Nanobody variants against an L,D-TPase catalytic domain-containing protein

We start with a nanobody that sits against an L,D-TPase catalytic domain-containing protein, its CDR2 paired with one of the target's strands and its CDR1 and CDR3 resting on a neighbouring helical surface. Every structure and every effect on binding here comes from computation, not from measurement.

The target: MGSGATPRGVHVVRARFGAGLPPGAVLLGRKFSGEVFDAELGARFPERDWVLSRILWLGGMEPGRNLGGDVDSFRRFIYIHGTPDYEPMGTPASHGCIRMRNDAVIRLFDQVSVGTRVTITD

The starting binder: EVQLVESGGGLVQPGRSLTLSCAASGFSVSTYYMGWYRQAPGKQRELVAAIYGIVIVVADSVKGRFTISRDNAKNSIYLQMNSLRPEDTALYYCAAYDFYKNGKTYWGQGTQVTVSS

Here is the predicted structure of the unmutated complex.
Amino acid sequence: MGSGATPRGVHVVRARFGAGLPPGAVLLGRKFSGEVFDAELGARFPERDWVLSRILWLGGMEPGRNLGGDVDSFRRFIYIHGTPDYEPMGTPASHGCIRMRNDAVIRLFDQVSVGTRVTITD
Amino acid sequence: EVQLVESGGGLVQPGRSLTLSCAASGFSVSTYYMGWYRQAPGKQRELVAAIYGIVIVVADSVKGRFTISRDNAKNSIYLQMNSLRPEDTALYYCAAYDFYKNGKTYWGQGTQVTVSS
């Protein structure tokens, strides 16, 4: 919230969205928009922050670092999510979310459940 | 050519520790989705821990006991296994997912970990 930086440390998966959707499915408000991302759609909206394929909504486990108050990852809507292939991958993104390649986030999504521990390293 | 070579397995007593190593060649461990998987006899291969960029995931069955790490200079990943239990007995595999070529998953040949009195 304060800096918009990606929160570090130990987290847990609190919620999951996008199960069964095709790779590149566009998510708005954690729901499928009905569109699948492609270069033409991306070119039409070059400033848009794309949330694709899957969402893993993270909650912090470390009070004062990523849990509680202005630093609370869950209340900040900190996601791991898919992104267009031209975006930097595995790095911090806008408002602190973590971008992954669509295939990578789908693989991760299938390997985790609500309650799975996820650590965001420095 | 992509290669993954695991080492560090063995026979250990319950409560002891082991460190598994996976040396990678043909790609940089810093940019790939990598992980440790295990397969006990008669069971399906299951994720133990994964690392991609700044994201680390650890399976619920080993959280608090196992730690995955990456050393970019040695182009390797590691699995530190503490407080080993008999149910951790399995063939442990290093894996890497190649998003840049055909989406192929590369597997090492595995290293056996046996936890027994």
């Amino acid at each position: 919230m304060g800096s918009g930086a990606t929160p570090r440390g130990v987290h847990v998966v609190r919620a999951r969205f996008g199960a069964g959707l095709p790779p590149g499915a566009v998510l708005l408000g954690r729901k499928f928009s009905g569109e699948v991302f492609d270069a033409e759609l991306g070119a039409r909206f070059p400033e848009r922050d794309w949330v694709l394929s899957r969402i893993l909504w993270l909650g912090g486990m470390e009070p004062g670092r990523n849990l509680g108050g202005d630093v609370d990852s869950f209340r900040r809507f900190i996601y791991i999510h898919g992104t267009p292939d031209y975006e930097p991958m595995g790095t911090p993104a806008s408002h602190g979310c973590i971008r992954m390649r669509n295939d990578a986030v789908i693989r991760l999504f299938d390997q985790v459940s609500v309650g799975t521990r996820v650590t965001i390293t420095d | 050519e992509v290669q993954l070579v695991e080492s560090g397995g063995g026979l250990v007593q319950p409560g002891r520790s082991l460190t598994l190593s996976c040396a990678a060649s043909g790609f940089s461990v810093s940019t790939y989705y990598m992980g440790w998987y295990r397969q006990a006899p008669g069971k399906q291969r299951e994720l133990v821990a994964a690392i991609y960029g700044i994201v680390i995931v650890v399976a619920d069955s080993v959280k608090g006991r196992f730690t995955i790490s990456r050393d970019n200079a040695k182009n390797s990943i590691y699995l530190q296994m503490n407080s080993l239990r008999p149910e951790d007995t399995a063939l442990y595999y290093c894996a890497a997912y190649d998003f840049y070529k055909n989406g192929k998953t590369y597997w090492g040949q595995g290293t056996q970990v046996t936890v027994s009195s």

Numbering runs sequentially along each chain, without an antibody scheme. In CDR2, binder Ile54, Ile56 and Val58 form backbone hydrogen bonds with target Thr121, Thr119 and Arg117, while binder Val55 and Val57 meet hydrophobic side chains. Binder Tyr33 and Tyr37 hydrogen-bond to target Gln111, and CDR3 faces a charged patch of target Arg101, Asp103 and Arg107. We compare each mutant with the parent sequence, the best design so far.

1. Ile56→Gln in CDR2 with Phe99→Trp in CDR3 is predicted to weaken binding greatly. In the parent sequence, Ile56 lies against target Thr119 and Thr121, and Phe99 covers target Arg101, Asp103 and Ala104. The mutant cannot be placed reliably on the target, so we have no new contacts to read and cannot blame either mutation alone.

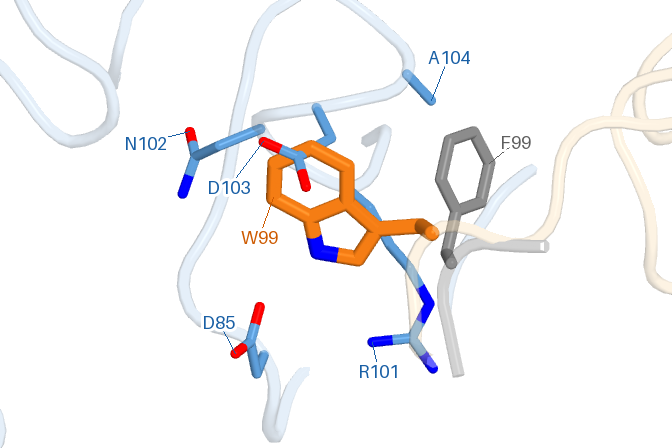
Phe99→Trp, overlaid on the parent's pose near target Arg101, Asp103 and Ala104, with the old side chain gray, the new one orange and target residues blue. The close-ups each come from a single predicted structure, whose polar contacts are dashed; the description keeps to bonds found in a majority of the models.

2. For Ile54→Gln in CDR2, the predicted effect is strongly negative. Ile54 nestles against target Pro92 and Ile120, with backbone hydrogen bonds to target Gly90 and Thr121. No dependable pose emerges with glutamine, whose polar amide probably suits those hydrophobic neighbours poorly.

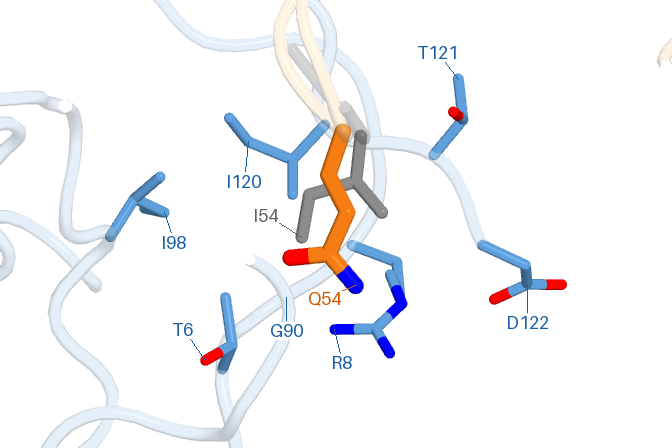
Ile54→Gln among target Gly90, Ile98, Ile120 and Thr121.

3. With Val58→Asp in CDR2, the nanobody is predicted to bind much more tightly. Both residues make the same backbone hydrogen bond to target Arg117, so the contacts do not explain the gain. Attraction between the carboxylate and the arginine is a reasonable inference, although no salt bridge appears. Asp58 joins the parent sequence.

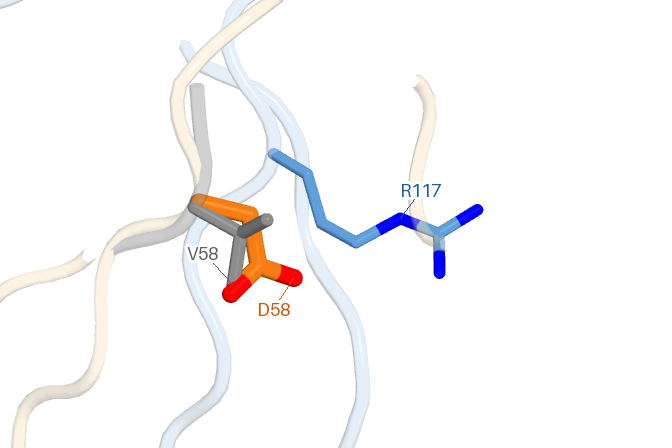
Val58→Asp beside target Arg117.

4. Next come Val55→Trp and Phe99→Gln, which together are predicted to weaken binding sharply. Val55 contacts target Ile80, and Phe99 lies on the charged patch; how their replacements sit is uncertain. Tryptophan may be too bulky beside the paired strand, but this mutant cannot separate that from the loss of the phenyl ring.

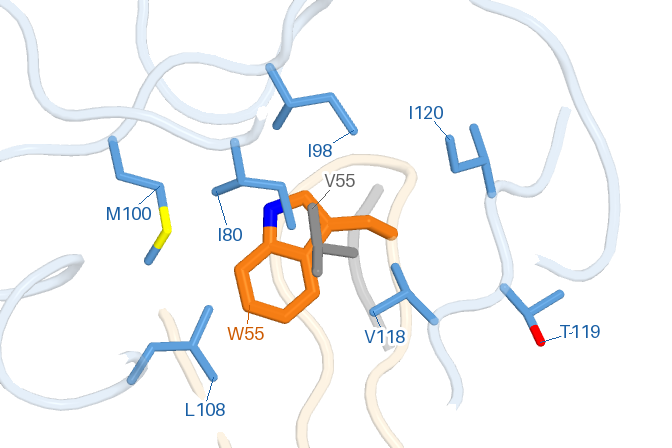
Val55→Trp among target Ile80, Ile98, Met100 and Leu108.

5. Gly53→Asp in CDR2 leaves predicted binding essentially unchanged. Glycine only grazes target Gly90, and aspartate merely brushes target Gly90 and Thr121. Neither seems to contribute much to the interface, and the parent sequence keeps glycine.

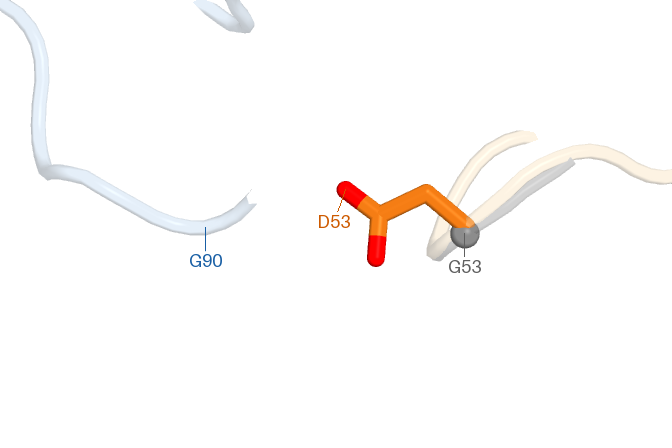
Gly53→Asp next to target Gly90.

6. The mutant carrying Asp58→Gln and, in CDR3, Tyr97→Trp is predicted to bind more weakly. Gln58 loses the backbone hydrogen bond to target Arg117, while Trp97 leans on target Arg107 as tyrosine does. Binder Tyr52 also loses contact with target Ala104. The missing charge and hydrogen bond at position 58 are plausible causes, though neither mutation is isolated.

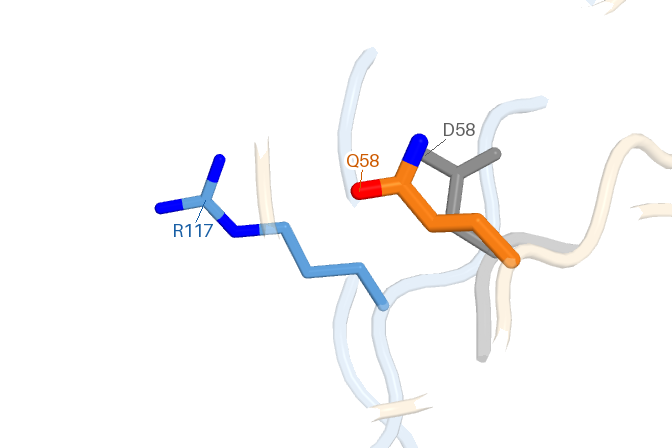
Asp58→Gln beside target Arg117.

7. Pairing Ile56→Gln with Phe99→His has a negative predicted effect. Gln56 preserves the backbone bond to target Thr119 and the contact with target Thr121. His99 hydrogen-bonds to target Arg101 but gives up target Asp103 and Ala104. Elsewhere, binder Gly103 gains a backbone hydrogen bond to target Arg107, and binder Val57 separates from target Val112. The new polar contacts apparently do not repay the lost packing.

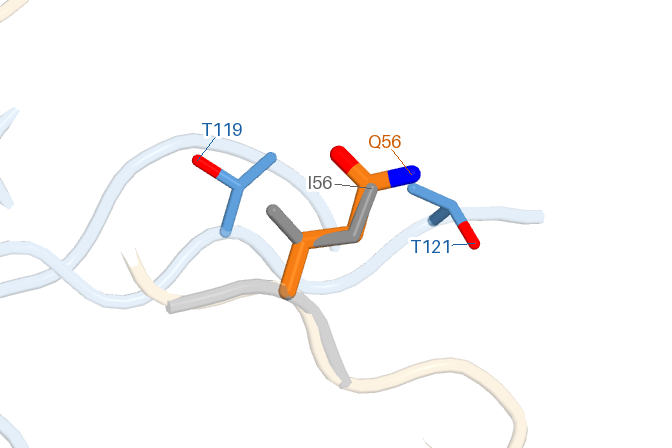
Ile56→Gln alongside target Thr119 and Thr121.

8. Tyr97→Arg and Phe99→Arg give a mutant predicted to bind far more weakly. Arg97 forms a salt bridge with target Asp103, but brings positive charge close to target Arg107, where the tyrosine rests in the parent. Arg99 hardly reaches the target, and binder Tyr33 loses its hydrogen bond to target Gln111. Repulsion and lost contacts probably outweigh the salt bridge.

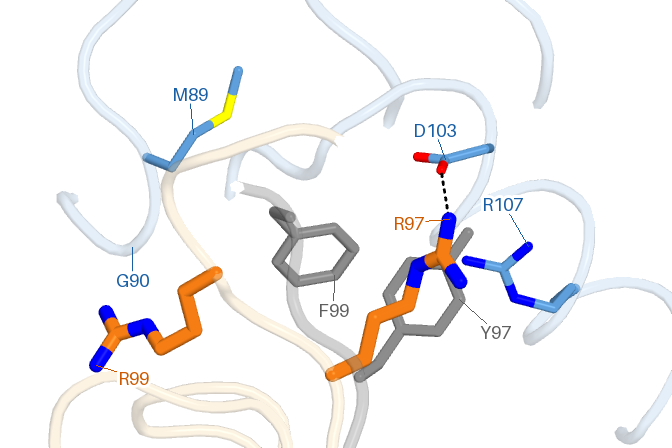
Phe99→Arg and Tyr97→Arg near target Met89, Gly90, Asp103 and Arg107, with the parent overlaid on the mutant's pose.

9. For Val57→Gln with Tyr97→Glu, the predicted effect is large and negative. Glu97 trades packing against target Arg107 for a salt bridge with it. Gln57 still touches target Leu108 and Val112, but placing an amide against these hydrophobic residues is likely costly. Other contacts shift in both directions, including loss of the hydrogen bond from binder Tyr37 to target Gln111, so the cause may be shared.

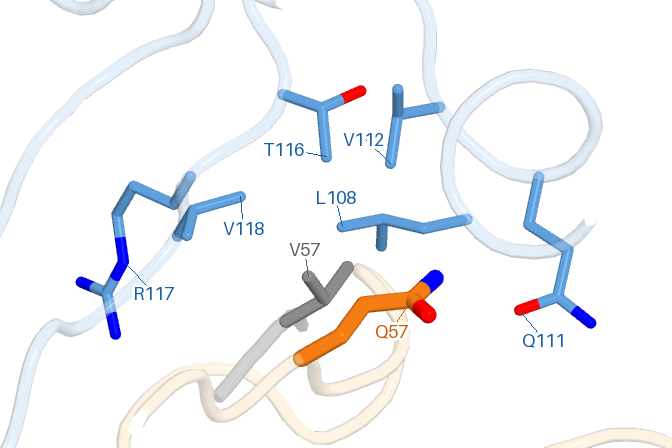
Val57→Gln among target Leu108, Gln111, Val112 and Val118.

10. Combining Ile54→Ala and Asp58→Ser is predicted to weaken binding severely. There is no trustworthy pose to inspect. Alanine removes most of the side chain that meets target Pro92 and Ile120, and serine removes the negative charge near target Arg117, so both ends of the paired strand may suffer.

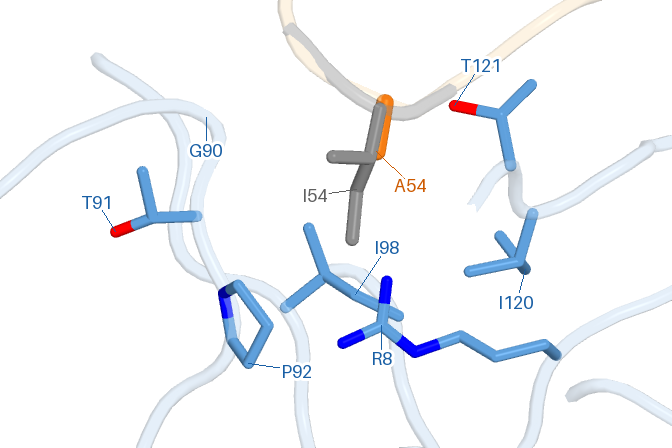
Ile54→Ala, overlaid on the parent's pose near target Pro92, Ile98 and Ile120.

11. With Asp58→Thr alone, the nanobody is predicted to bind more weakly. The backbone hydrogen bond to target Arg117 survives. Valine, threonine and aspartate all make that bond, and aspartate is favored over both neutral residues, which supports the inference that its charge matters.

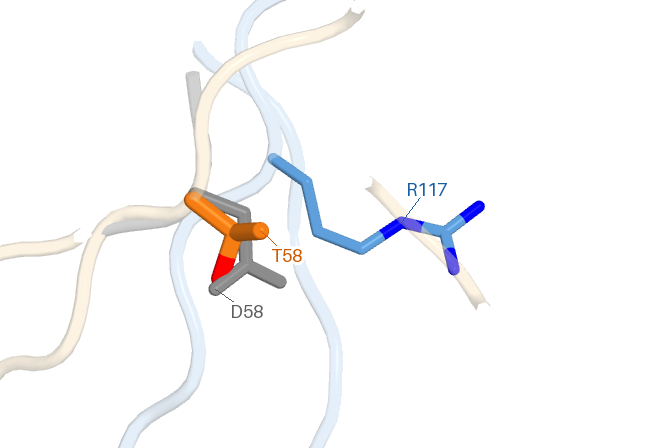
Asp58→Thr beside target Arg117.

12. Val57→Tyr has a strongly negative predicted effect. Valine fits against target Leu108 and Val112, whereas the tyrosine mutant finds no convincing placement. A large ring with a polar tip may not fit here without disturbing the strand pairing.

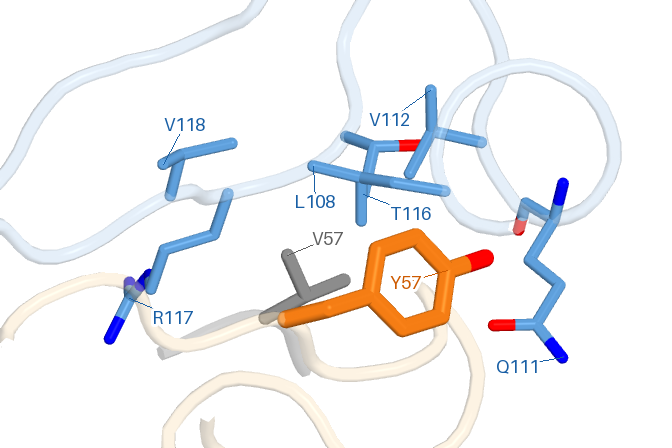
Val57→Tyr, overlaid on the parent's pose near target Leu108, Val112 and Val118.

13. The mutant with Asp58→Pro and, in CDR3, Thr105→Asp is predicted to bind much more weakly. Asp105 turns a hydrogen bond to target Arg107 into a salt bridge. Pro58 touches target Arg117 but loses the backbone bond, and binder Val57 parts from target Val112. Proline has neither a backbone NH nor a charge, making it the likelier culprit, though it is not tested alone.

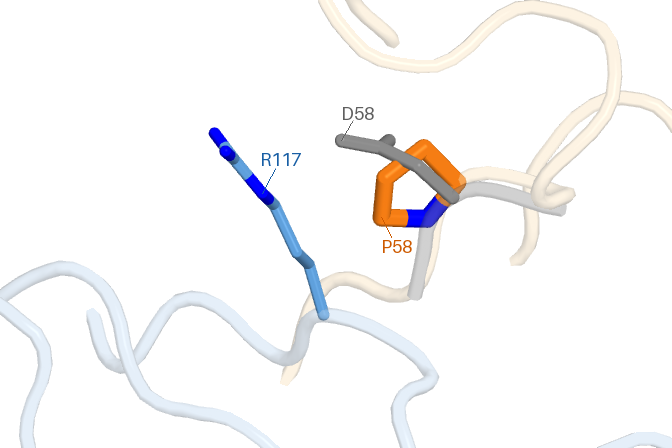
Asp58→Pro beside target Arg117.

14. Together, Val55→Ile and Tyr97→Ile are predicted to weaken binding. Ile55 keeps target Ile80 and also reaches target Ile98 and Met100, while Ile97 stays against target Arg107. Binder Phe99 shifts from target Arg101 to Arg107, and binder Tyr33 and Val57 lose target Met100 and Val112, respectively. Extra packing at one site may come at the expense of others.

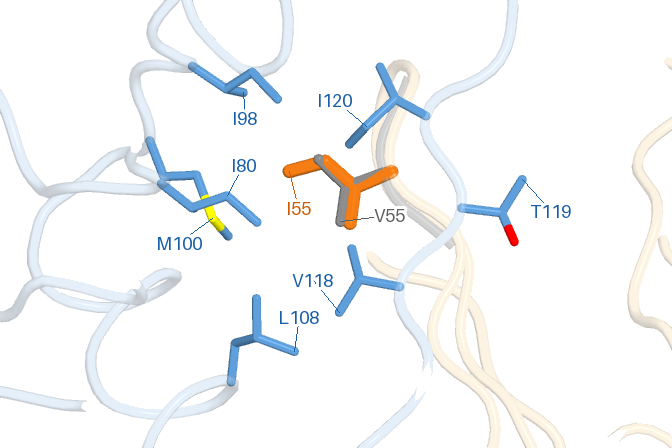
Val55→Ile among target Ile80, Ile98 and Met100.

15. Phe99→Val and Gly103→Arg, both in CDR3, are predicted to strengthen binding. Val99 keeps contact with target Arg101 and Ala104 but lets go of target Asp103. Binder Arg103 now lies against that aspartate and forms a salt bridge, where glycine has no consistent contact. Binder Tyr33 also gains target Ala104. The smaller valine may make room for the arginine, but we can credit only the pair. Both enter the parent sequence.

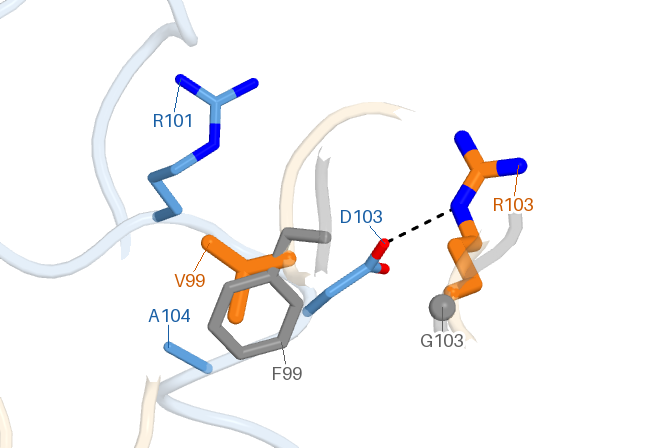
Phe99→Val and Gly103→Arg facing target Arg101, Asp103 and Ala104.

16. For Val57→Ile in CDR2 with Tyr100→Ile in CDR3, the predicted effect is positive. Ile57 retains target Leu108 and Val112 and adds target Val118, while binder Ile100 rests on target Arg101 as tyrosine does. A slightly larger aliphatic side chain at position 57 may fill the hydrophobic site better, although either mutation could contribute. We keep both.

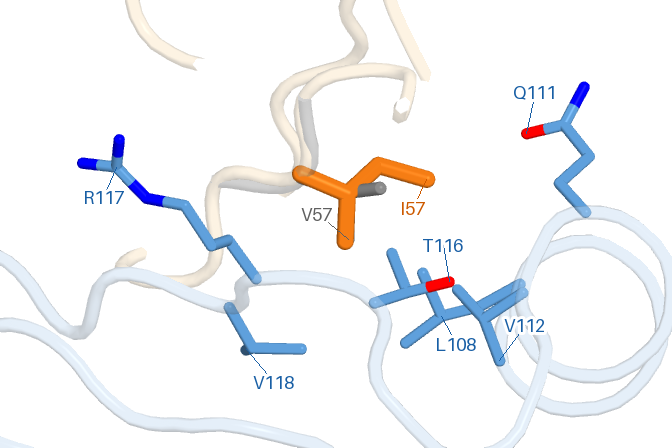
Val57→Ile among target Leu108, Val112 and Val118.

The best design overall carries Val57→Ile, Val58→Asp, Phe99→Val, Tyr100→Ile and Gly103→Arg. It is predicted to bind much more tightly than the starting design, and its interface is modelled with confidence.

Its sequence: EVQLVESGGGLVQPGRSLTLSCAASGFSVSTYYMGWYRQAPGKQRELVAAIYGIVIIDADSVKGRFTISRDNAKNSIYLQMNSLRPEDTALYYCAAYDVIKNRKTYWGQGTQVTVSS

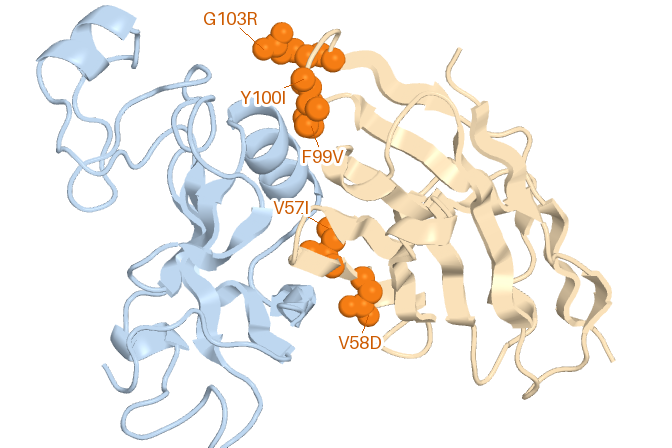
The whole final complex, with the target pale blue, the binder pale orange and side chains that differ from the start as orange spheres.

So what does this target want from a binder? The predictions favor a CDR2 whose backbone pairs with target Thr119 and Thr121, supported by aliphatic side chains: isoleucine at binder positions 54, 56 and 57, and valine at 55. They favor aspartate at binder position 58, perhaps through attraction to target Arg117, although it makes no steady contact in the final complex.

On the helical surface, binder Tyr33 and Tyr37 hydrogen-bond to target Gln111, and binder Tyr52 covers target Met100 and Ala104, though no mutant tests these tyrosines. The favored CDR3 keeps Tyr97 and Thr105 against target Arg107, places aliphatic residues at 99 and 100 against target Arg101, and reaches target Asp103 with binder Arg103.

The predictions argue against glutamine at binder position 54 and tyrosine at 57 and, less directly, against tryptophan at 55, glutamine at 57 and proline at 58. They also discourage adding a salt bridge when it comes with a nearby like charge, or in a mutant that gives up established hydrogen bonds and packing.